The starting design is a 78-residue, three-helix minibinder against a MOSC domain-containing protein from Halobacteria. None of these binders has been made or tested, so structures and binding effects alike are predictions.

Target: MATVETIFTTDEGSAPMNEVEGIEAVERQGLRGDRYMEGTGYYSGMDECEVTFIESEAIEEIREEYDIDLSDGRHRRNIVTSGVSVHDLLDKQFRVGETVFEGTRPRPPCAHVEQVADEEGVASALKNRRGGICASVVEGGEIGVGDELEALDEVDEDSSLGESIKSRLVD

Starting design: GIKKAMRKLAKLLYYAKSYDEETKEAKEILELMREVAEGLSKEDRKKSLEFLKRLYIAQYFEHDPETFRKIAEVFENV

Predicted structure:
């Protein structure tokens, strides 16, 4: 069963992420009070990254393989999930509690995340699908720790890029 | 048009940077970028490469000139 394990936000782009028990997602904007996304999207202009998701399984893999503990939120993603591969949510709608999201793109590590985390190897650790994804808020609502995450089956042809990539990698 | 291709190329860049450069996944994504470039005019390929260069720098994808050189070679071999 896929669930929300932890929620992180910050109101400043370089400030530490803070753990919260619940938060409001605002349609087409993101998480109320979270300011990580301000100043992003300069060339994207597509509002592709309103909320970020990462797997608790990826965090554990990073601990085991890189000896780096990102459970404190230094990965700088908002929602930590359990029991789902978040890359499978790309180009699909999914529900978390009363909120509906659409997975938009992978979120690779950047140089900034390693600088703020102040630990060598963080950027490498977040590669190979461990860095999670970006999503947009389709329908706003409240999200809380322990909320169930459910993939919705009906995603139109707007998911063609992700499917094209998957078909190349399988064959 | 060119805006649709640039959007697709930006997504492909994010996919590629989610993997180490030597992986099979990164190599296949670069091939997909080549396929998008092949569908563009020479002028549009130049514009698209400039867009990707600025996006790469702005997003601080490791600030690795060698990595971006590999991306640029994809566009040059069309």
């Amino acid at each position: 069963m896929a669930t929300v394990e932890t929620i992180f936000t910050t109101d400043e782009g370089s400030a530490p992420m803070n753990e919260v028990e619940g938060i409001e997602a605002v349609e087409r904007q993101g998480l109320r009070g979270d300011r990580y996304m301000e100043g992003t999207g300069y060339y994207s202009g597509m509002d592709e990254c309103e909320v970020t998701f990462i797997e608790s399984e990826a965090i554990e893999e990073i601990r085991e393989e890189y000896d780096i503990d990102l459970s404190d939120g230094r990965h700088r993603r908002n929602i930590v999930t359990s029991g789902v591969s978040v890359h499978d949510l790309l180009d699909k709608q999914f529900r978390v509690g009363e909120t509906v999201f659409e997975g938009t793109r992978p979120r690779p590590p950047c140089a900034h995340v390693e600088q703020v985390a102040d630990e060598e190897g963080v950027a490498s650790a977040l590669k190979n699908r461990r860095g999670g994804i970006c999503a947009s808020v389709v329908e706003g609502g409240e999200i809380g720790v322990g909320d169930e995450l459910e993939a919705l089956d009906e995603v139109d042809e707007d998911s063609s890029l992700g499917e094209s990539i998957k078909s190349r990698l399988v064959d | 048009g060119i805006k649709k291709a640039m959007r697709k190329l930006a997504k492909l860049l994010y996919y590629a940077k989610s993997y180490d450069e030597e992986t099979k996944e990164a190599k296949e994504i670069l091939e997909l970028m080549r396929e998008v470039a092949e569908g563009l005019s020479k002028e549009d390929r130049k514009k698209s490469l400039e867009f990707l260069k600025r996006l790469y720098i702005a997003q601080y994808f490791e600030h690795d000139p060698e990595t971006f050189r590999k991306i640029a070679e994809v566009f040059e071999n069309v």

Binder helix 1 lies across the target's T104 to P108 stretch, with its Y15 against target L90, P106 and I165. The following loop hydrogen-bonds to target N128, helix 2 meets the target helix carrying I165 and R168, and helix 3 rests on target Y43. Each trial mutates the template, meaning the best binder so far.

## Trial 1: Y60G

Y60G is predicted to improve binding greatly. The tyrosine, in the loop after helix 3, only grazes target C110 and A111, whereas glycine makes a backbone-to-backbone hydrogen bond with A111. Removing the ring probably lets the loop settle closer. Binder K8 also gains a salt bridge to target D171. This becomes the template.

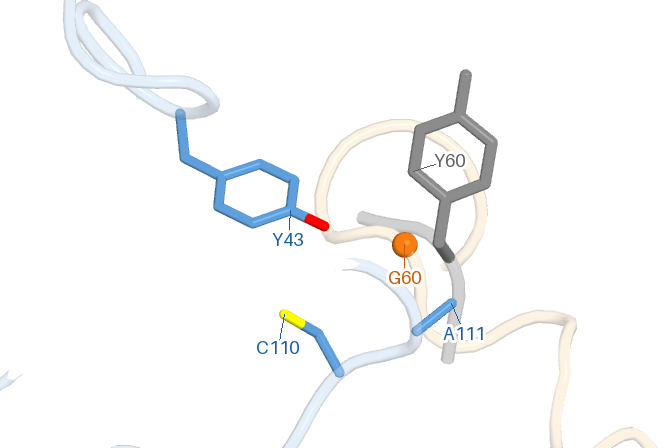
Y60G near target Y43, C110 and A111, with the old side chain gray, the new residue orange and target residues blue. Dashes in these pictures mark polar contacts in a single prediction; the text follows the consensus of the predictions, so the two can differ.

## Trial 2: Y14F, F61Y, H63L

Y14F, F61Y and H63L likely make a far looser binder. In the template, Y14 lies against target R105 and P108, F61 against P108 and C110, and H63 hydrogen-bonds to the target's A111 backbone. The variant cannot be placed reliably, so contacts cannot explain the loss. The template stays.

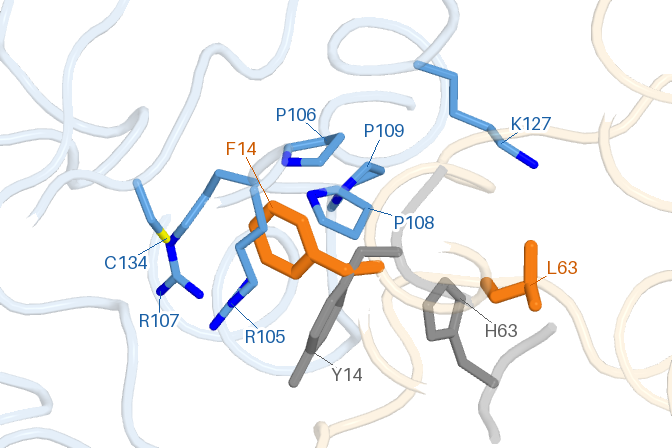
Y14F and H63L laid onto the template's pose, near target R105, P108 and P109.

## Trial 3: L12Y, E25D, E35A

For L12Y, E25D and E35A, the model expects binding to fall. In helix 1, Y12 keeps leucine's contact with target L169 and adds a hydrogen bond. In helix 2, D25 trades target L161 for a salt bridge to R129, while A35 loses the bridge to target K166. The new polar contacts apparently cannot offset the losses, and none of the mutations is kept.

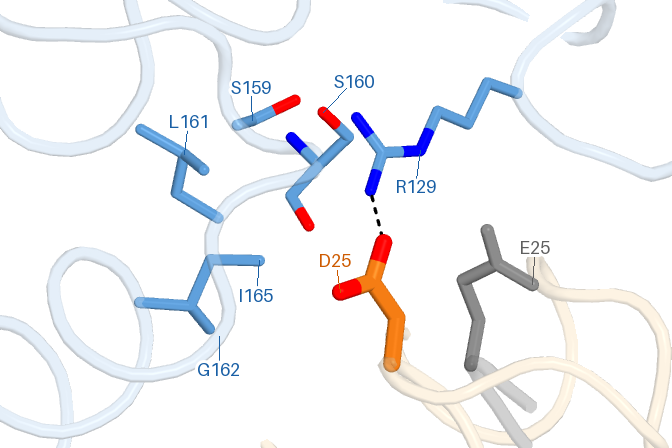
E25D near target R129, L161 and I165.

## Trial 4: Y14L, K17L, L55I

Y14L, K17L and L55I improve predicted binding. L14 covers target R105 and P108 as tyrosine does, suggesting that a ring is unnecessary. Position 17 exchanges target P108 and P109 for a backbone hydrogen bond to K127, and losing its charge may ease repulsion from that lysine. In helix 3, I55 brushes target M46, where leucine has no steady contact. All three enter the template, with the credit unresolved.

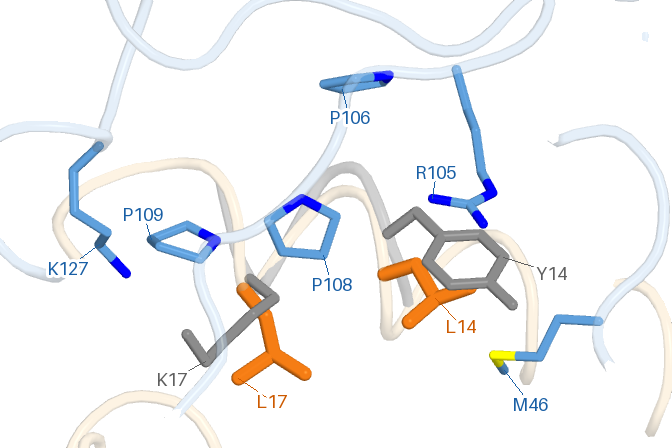
Y14L and K17L near target R105, P108 and K127.

## Trial 5: E21P, E28V

E21P and E28V likely give a tighter binder. Loop position 21 has no lasting target contact either way. In helix 2, E28 hydrogen-bonds to the backbone of target L161 and G162, while valine nestles against I165, R168 and L169. That largely nonpolar surface plausibly suits valine, though proline could also help by stiffening the loop. Both carry forward.

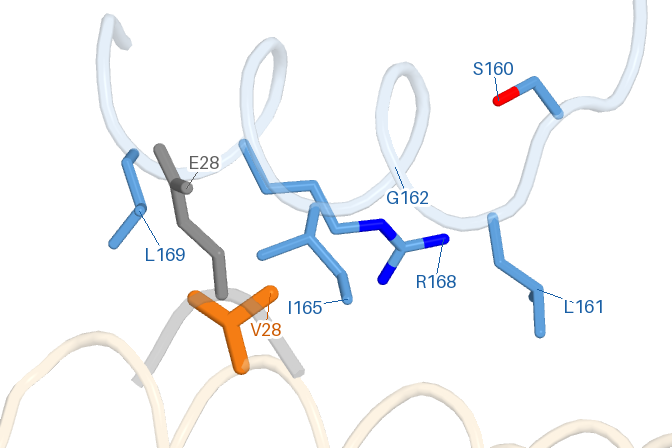
E28V near target I165, R168 and L169.

## Trial 6: Y19L, T23F, Q59N

With Y19L, T23F and Q59N, binding is expected to fall sharply. Binder Y19 rests on target N128 and R129 and bonds through its backbone to K127, but leucine only skims that loop. F23 makes firmer contact with target N128, and N59 replaces glancing contacts with a hydrogen bond to target R105. Losing Y19 may outweigh both gains. The template stays.

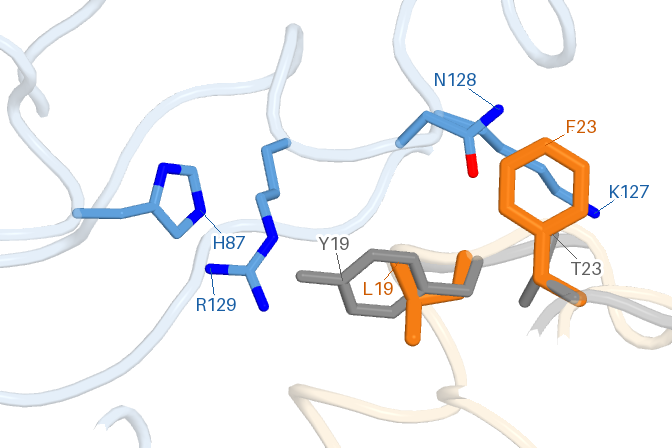
Y19L and T23F near target K127, N128 and R129.

## Trial 7: H63P

H63P weakens predicted binding. This loop histidine hydrogen-bonds to the target's P109 backbone and touches C110 and A111. Proline keeps only the A111 contact and cannot donate a hydrogen bond, which probably explains the drop. H63 stays.

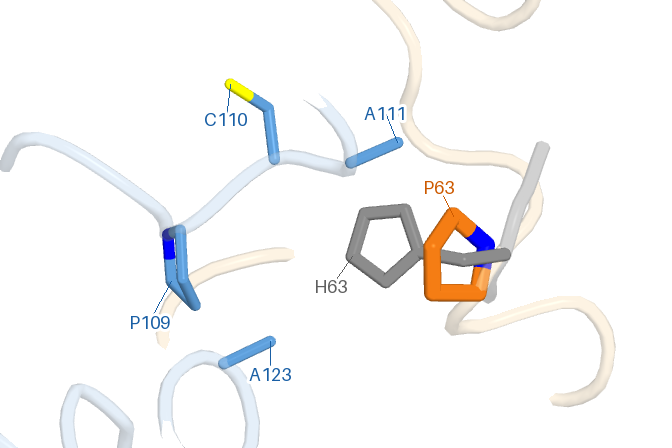
H63P near target P109, C110 and A111.

## Trial 8: L32Y, H63M

L32Y and H63M likely loosen binding. In helix 2, Y32 adds target L161 and S164 to leucine's contacts with I165 and R168. M63 reaches target A123 but loses the bond to P109, and binder E31 loses its salt bridge to target R168. Wider packing seems a poor substitute for these polar contacts, and neither mutation is kept.

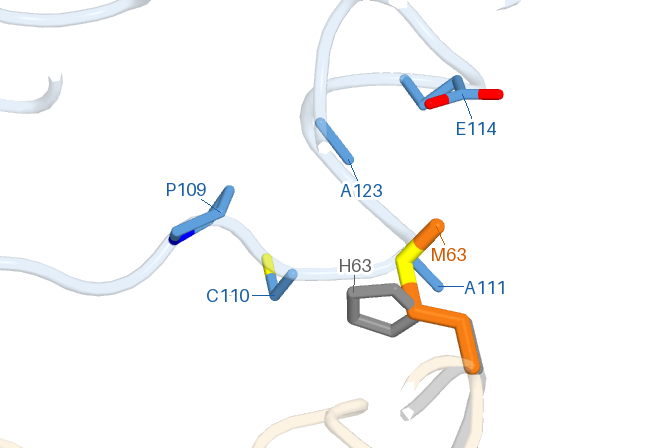
H63M near target P109, A111 and A123.

## Trial 9: E35D

For E35D, the model expects binding to hold. Either acid forms a salt bridge from helix 2 to target R168, whose flexible side chain presumably accommodates the shorter reach. The template keeps E35.

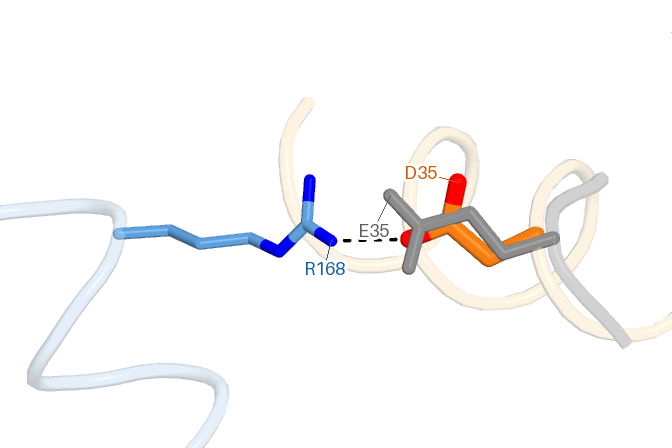
E35D beside target R168.

## Trial 10: L14E, Y15I, F51M

L14E, Y15I and F51M greatly weaken modelled binding. E14 retains leucine's contacts and adds a salt bridge to target R105. However, I15 holds target P106 and I165 without reaching L90 or L161, and M51 in helix 3 lets go of target M46. The lost aromatic packing is a plausible cause. The template stays.

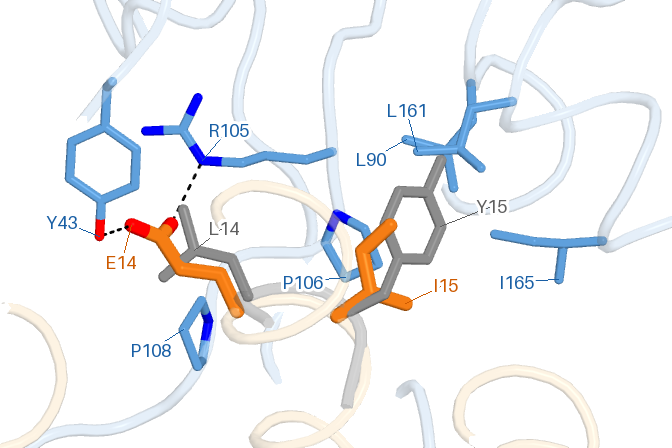
Y15I and L14E near target L90, R105, P106 and I165.

## Trial 11: L32A, F61R

L32A and F61R likely make a looser binder. Alanine loses target I165 and scarcely reaches R168. Binder F61 covers target P108, P109 and C110, a nonpolar patch where arginine finds no stable contact. Either loss of packing could be responsible, and both mutations are dropped.

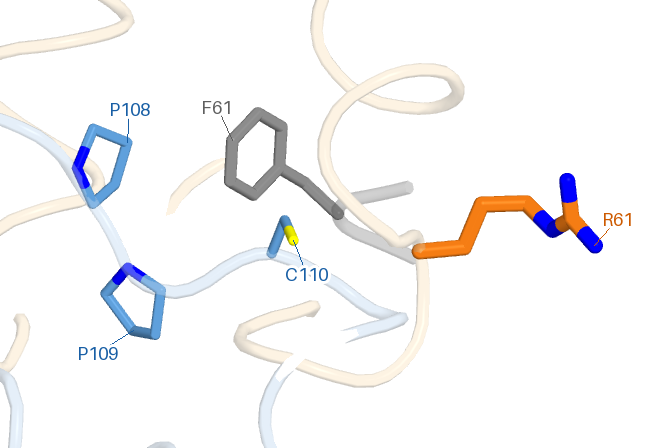
F61R near target P108, P109 and C110.

## Trial 12: H63K

For H63K, predicted binding falls. Lysine forms a salt bridge with target E114 but gives up histidine's contacts with P109, C110 and A111. A charge pair here is apparently worth less than a snug fit with a hydrogen bond to the backbone. H63 stays.

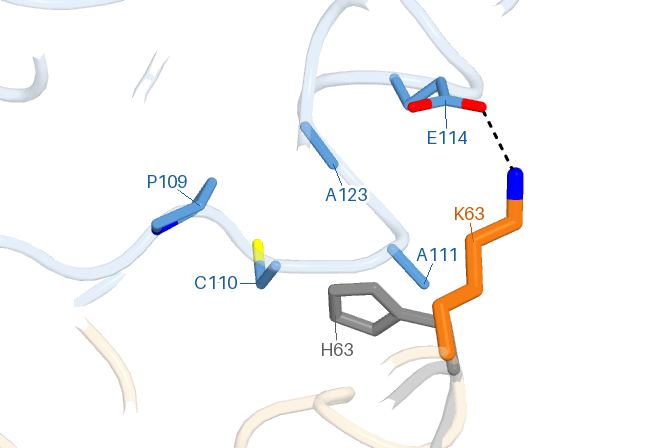
H63K near target P109, A111 and E114.

## Trial 13: E35Y, H63L

E35Y and H63L are predicted to weaken binding. Y35 loses the salt bridge to target R168 and finds no replacement. L63 touches target A111 and E114, but its side chain cannot hydrogen-bond to P109. Either missing polar contact may matter. The template is unchanged.

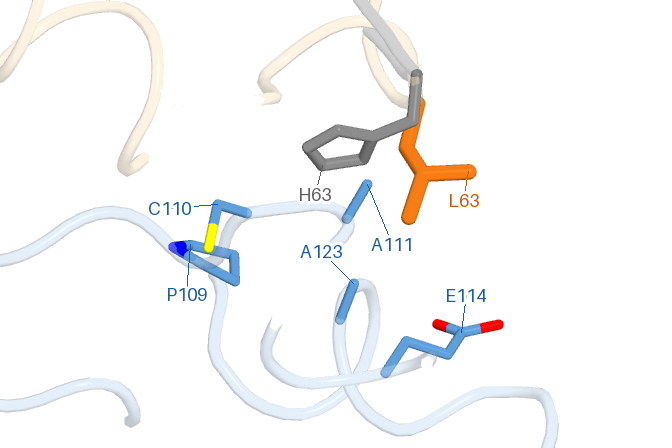
H63L near target P109, A111 and E114.

## Trial 14: D20Q, I29A, F61L

D20Q, I29A and F61L likely give a much looser binder. Q20 keeps its backbone bond to target N128, but its longer side chain shifts from N128 to S124 and K127. In helix 2, A29 loses target I165, while L61 holds target P108 and C110 but misses P109. These small losses may add up, and none of the three is kept.

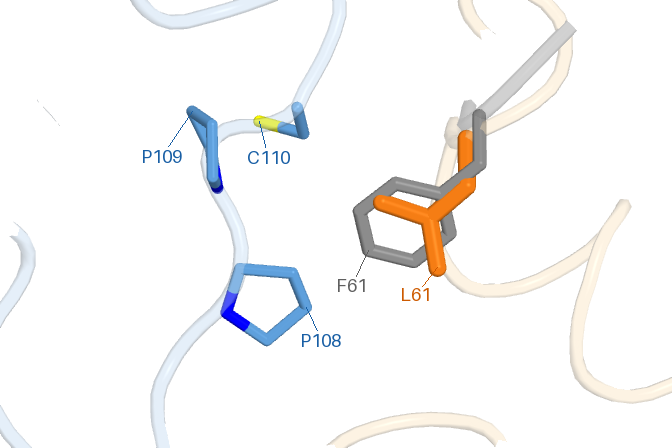
F61L near target P108, P109 and C110.

## Trial 15: S18M, T23N

For S18M and T23N, the model expects binding to drop steeply. Binder S18 tucks against target P106 and P108 and pairs its backbone with N128, which binder T23 only grazes. Methionine may be too bulky, but with no reliable placement for the variant, that is a guess. The template stays.

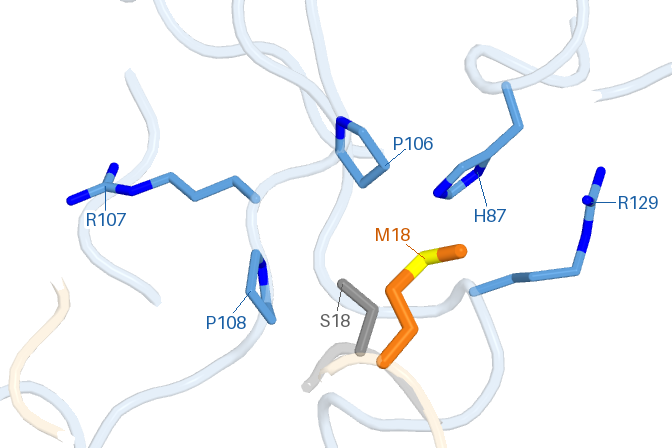
S18M near target P106, R107 and P108.

## Trial 16: V28A, F61D

V28A and F61D weaken computed binding. Alanine hardly reaches valine's partners, target I165, R168 and L169, and D61 loses the ring's hold on target P108 to C110. Both sites seem to need more nonpolar bulk. Neither mutation carries forward.

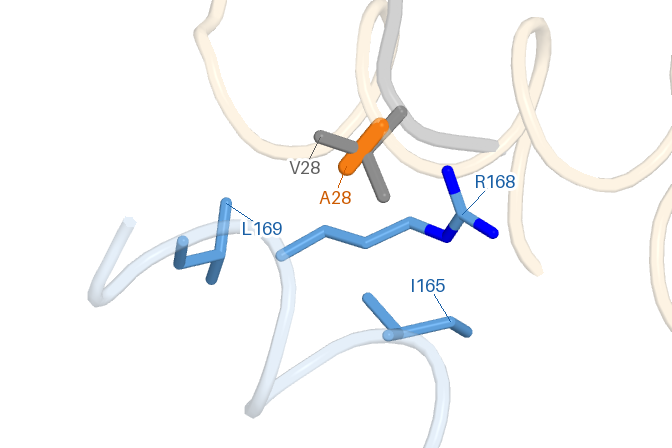
V28A near target I165, R168 and L169.

## Trial 17: R7H, D20W, G60N

R7H, D20W and G60N likely loosen binding. H7 in helix 1 loses a faint contact with target M46, and W20 exchanges the hydrogen bonds to target N128 for a backbone bond to K127. N60 preserves the bond to target A111, so position 20 is the likeliest cause, though it is not isolated. The template stays.

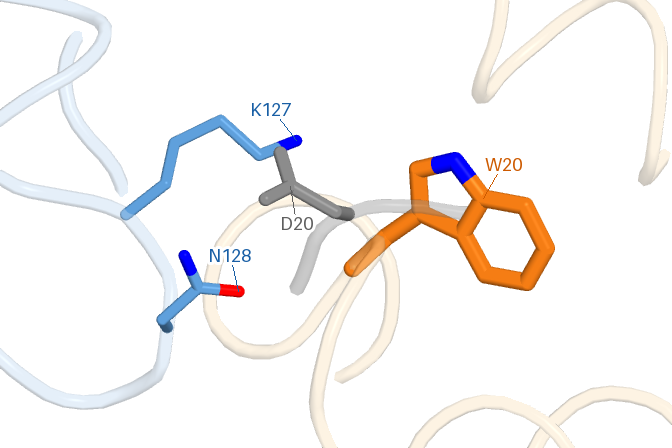
D20W near target K127 and N128.

## What this target wants

The best design comes from trial 5 and carries Y14L, K17L, E21P, E28V, L55I and Y60G. It is predicted to bind far better than the start, with a confidently modelled interface.

Final design: GIKKAMRKLAKLLLYALSYDPETKEAKVILELMREVAEGLSKEDRKKSLEFLKRIYIAQGFEHDPETFRKIAEVFENV

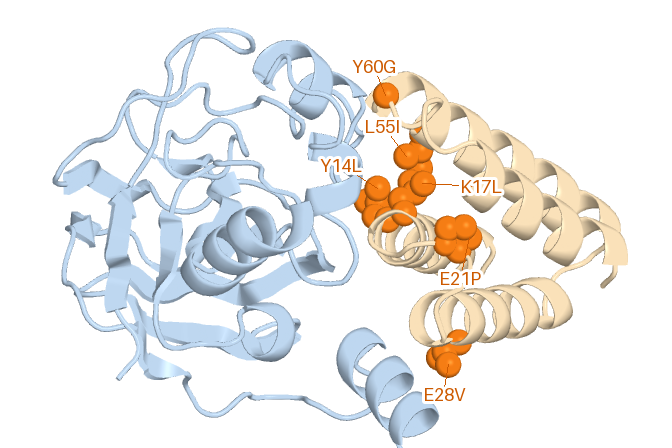
The final complex, with the target pale blue, the binder pale orange and side chains that differ from the start as orange spheres.

The predictions favor nonpolar cover over two target surfaces. Binder L14, Y15, L17 and F61 cover the target's R105 to C110 stretch, while binder V28, I29 and L32 gather around target I165. Acids at binder positions 31 and 35 pair with target R168, and either acid serves at 35.

They also favor close hydrogen bonding to the target's loops. The binder's small S18, aromatic Y19 and short, polar D20 hold target K127 to R129, while its G60 and H63 bond to the backbone of target A111 and P109. Single mutations give the clearest support, for glycine over tyrosine at 60 and histidine over proline or lysine at 63.

The grouped mutations argue more tentatively against bulk at binder positions 18 and 20, charge at 61, and smaller side chains at 15, 19, 28, 29 and 32. Avoid trading these contacts for an extra salt bridge, since that exchange repeatedly comes with weaker predicted binding.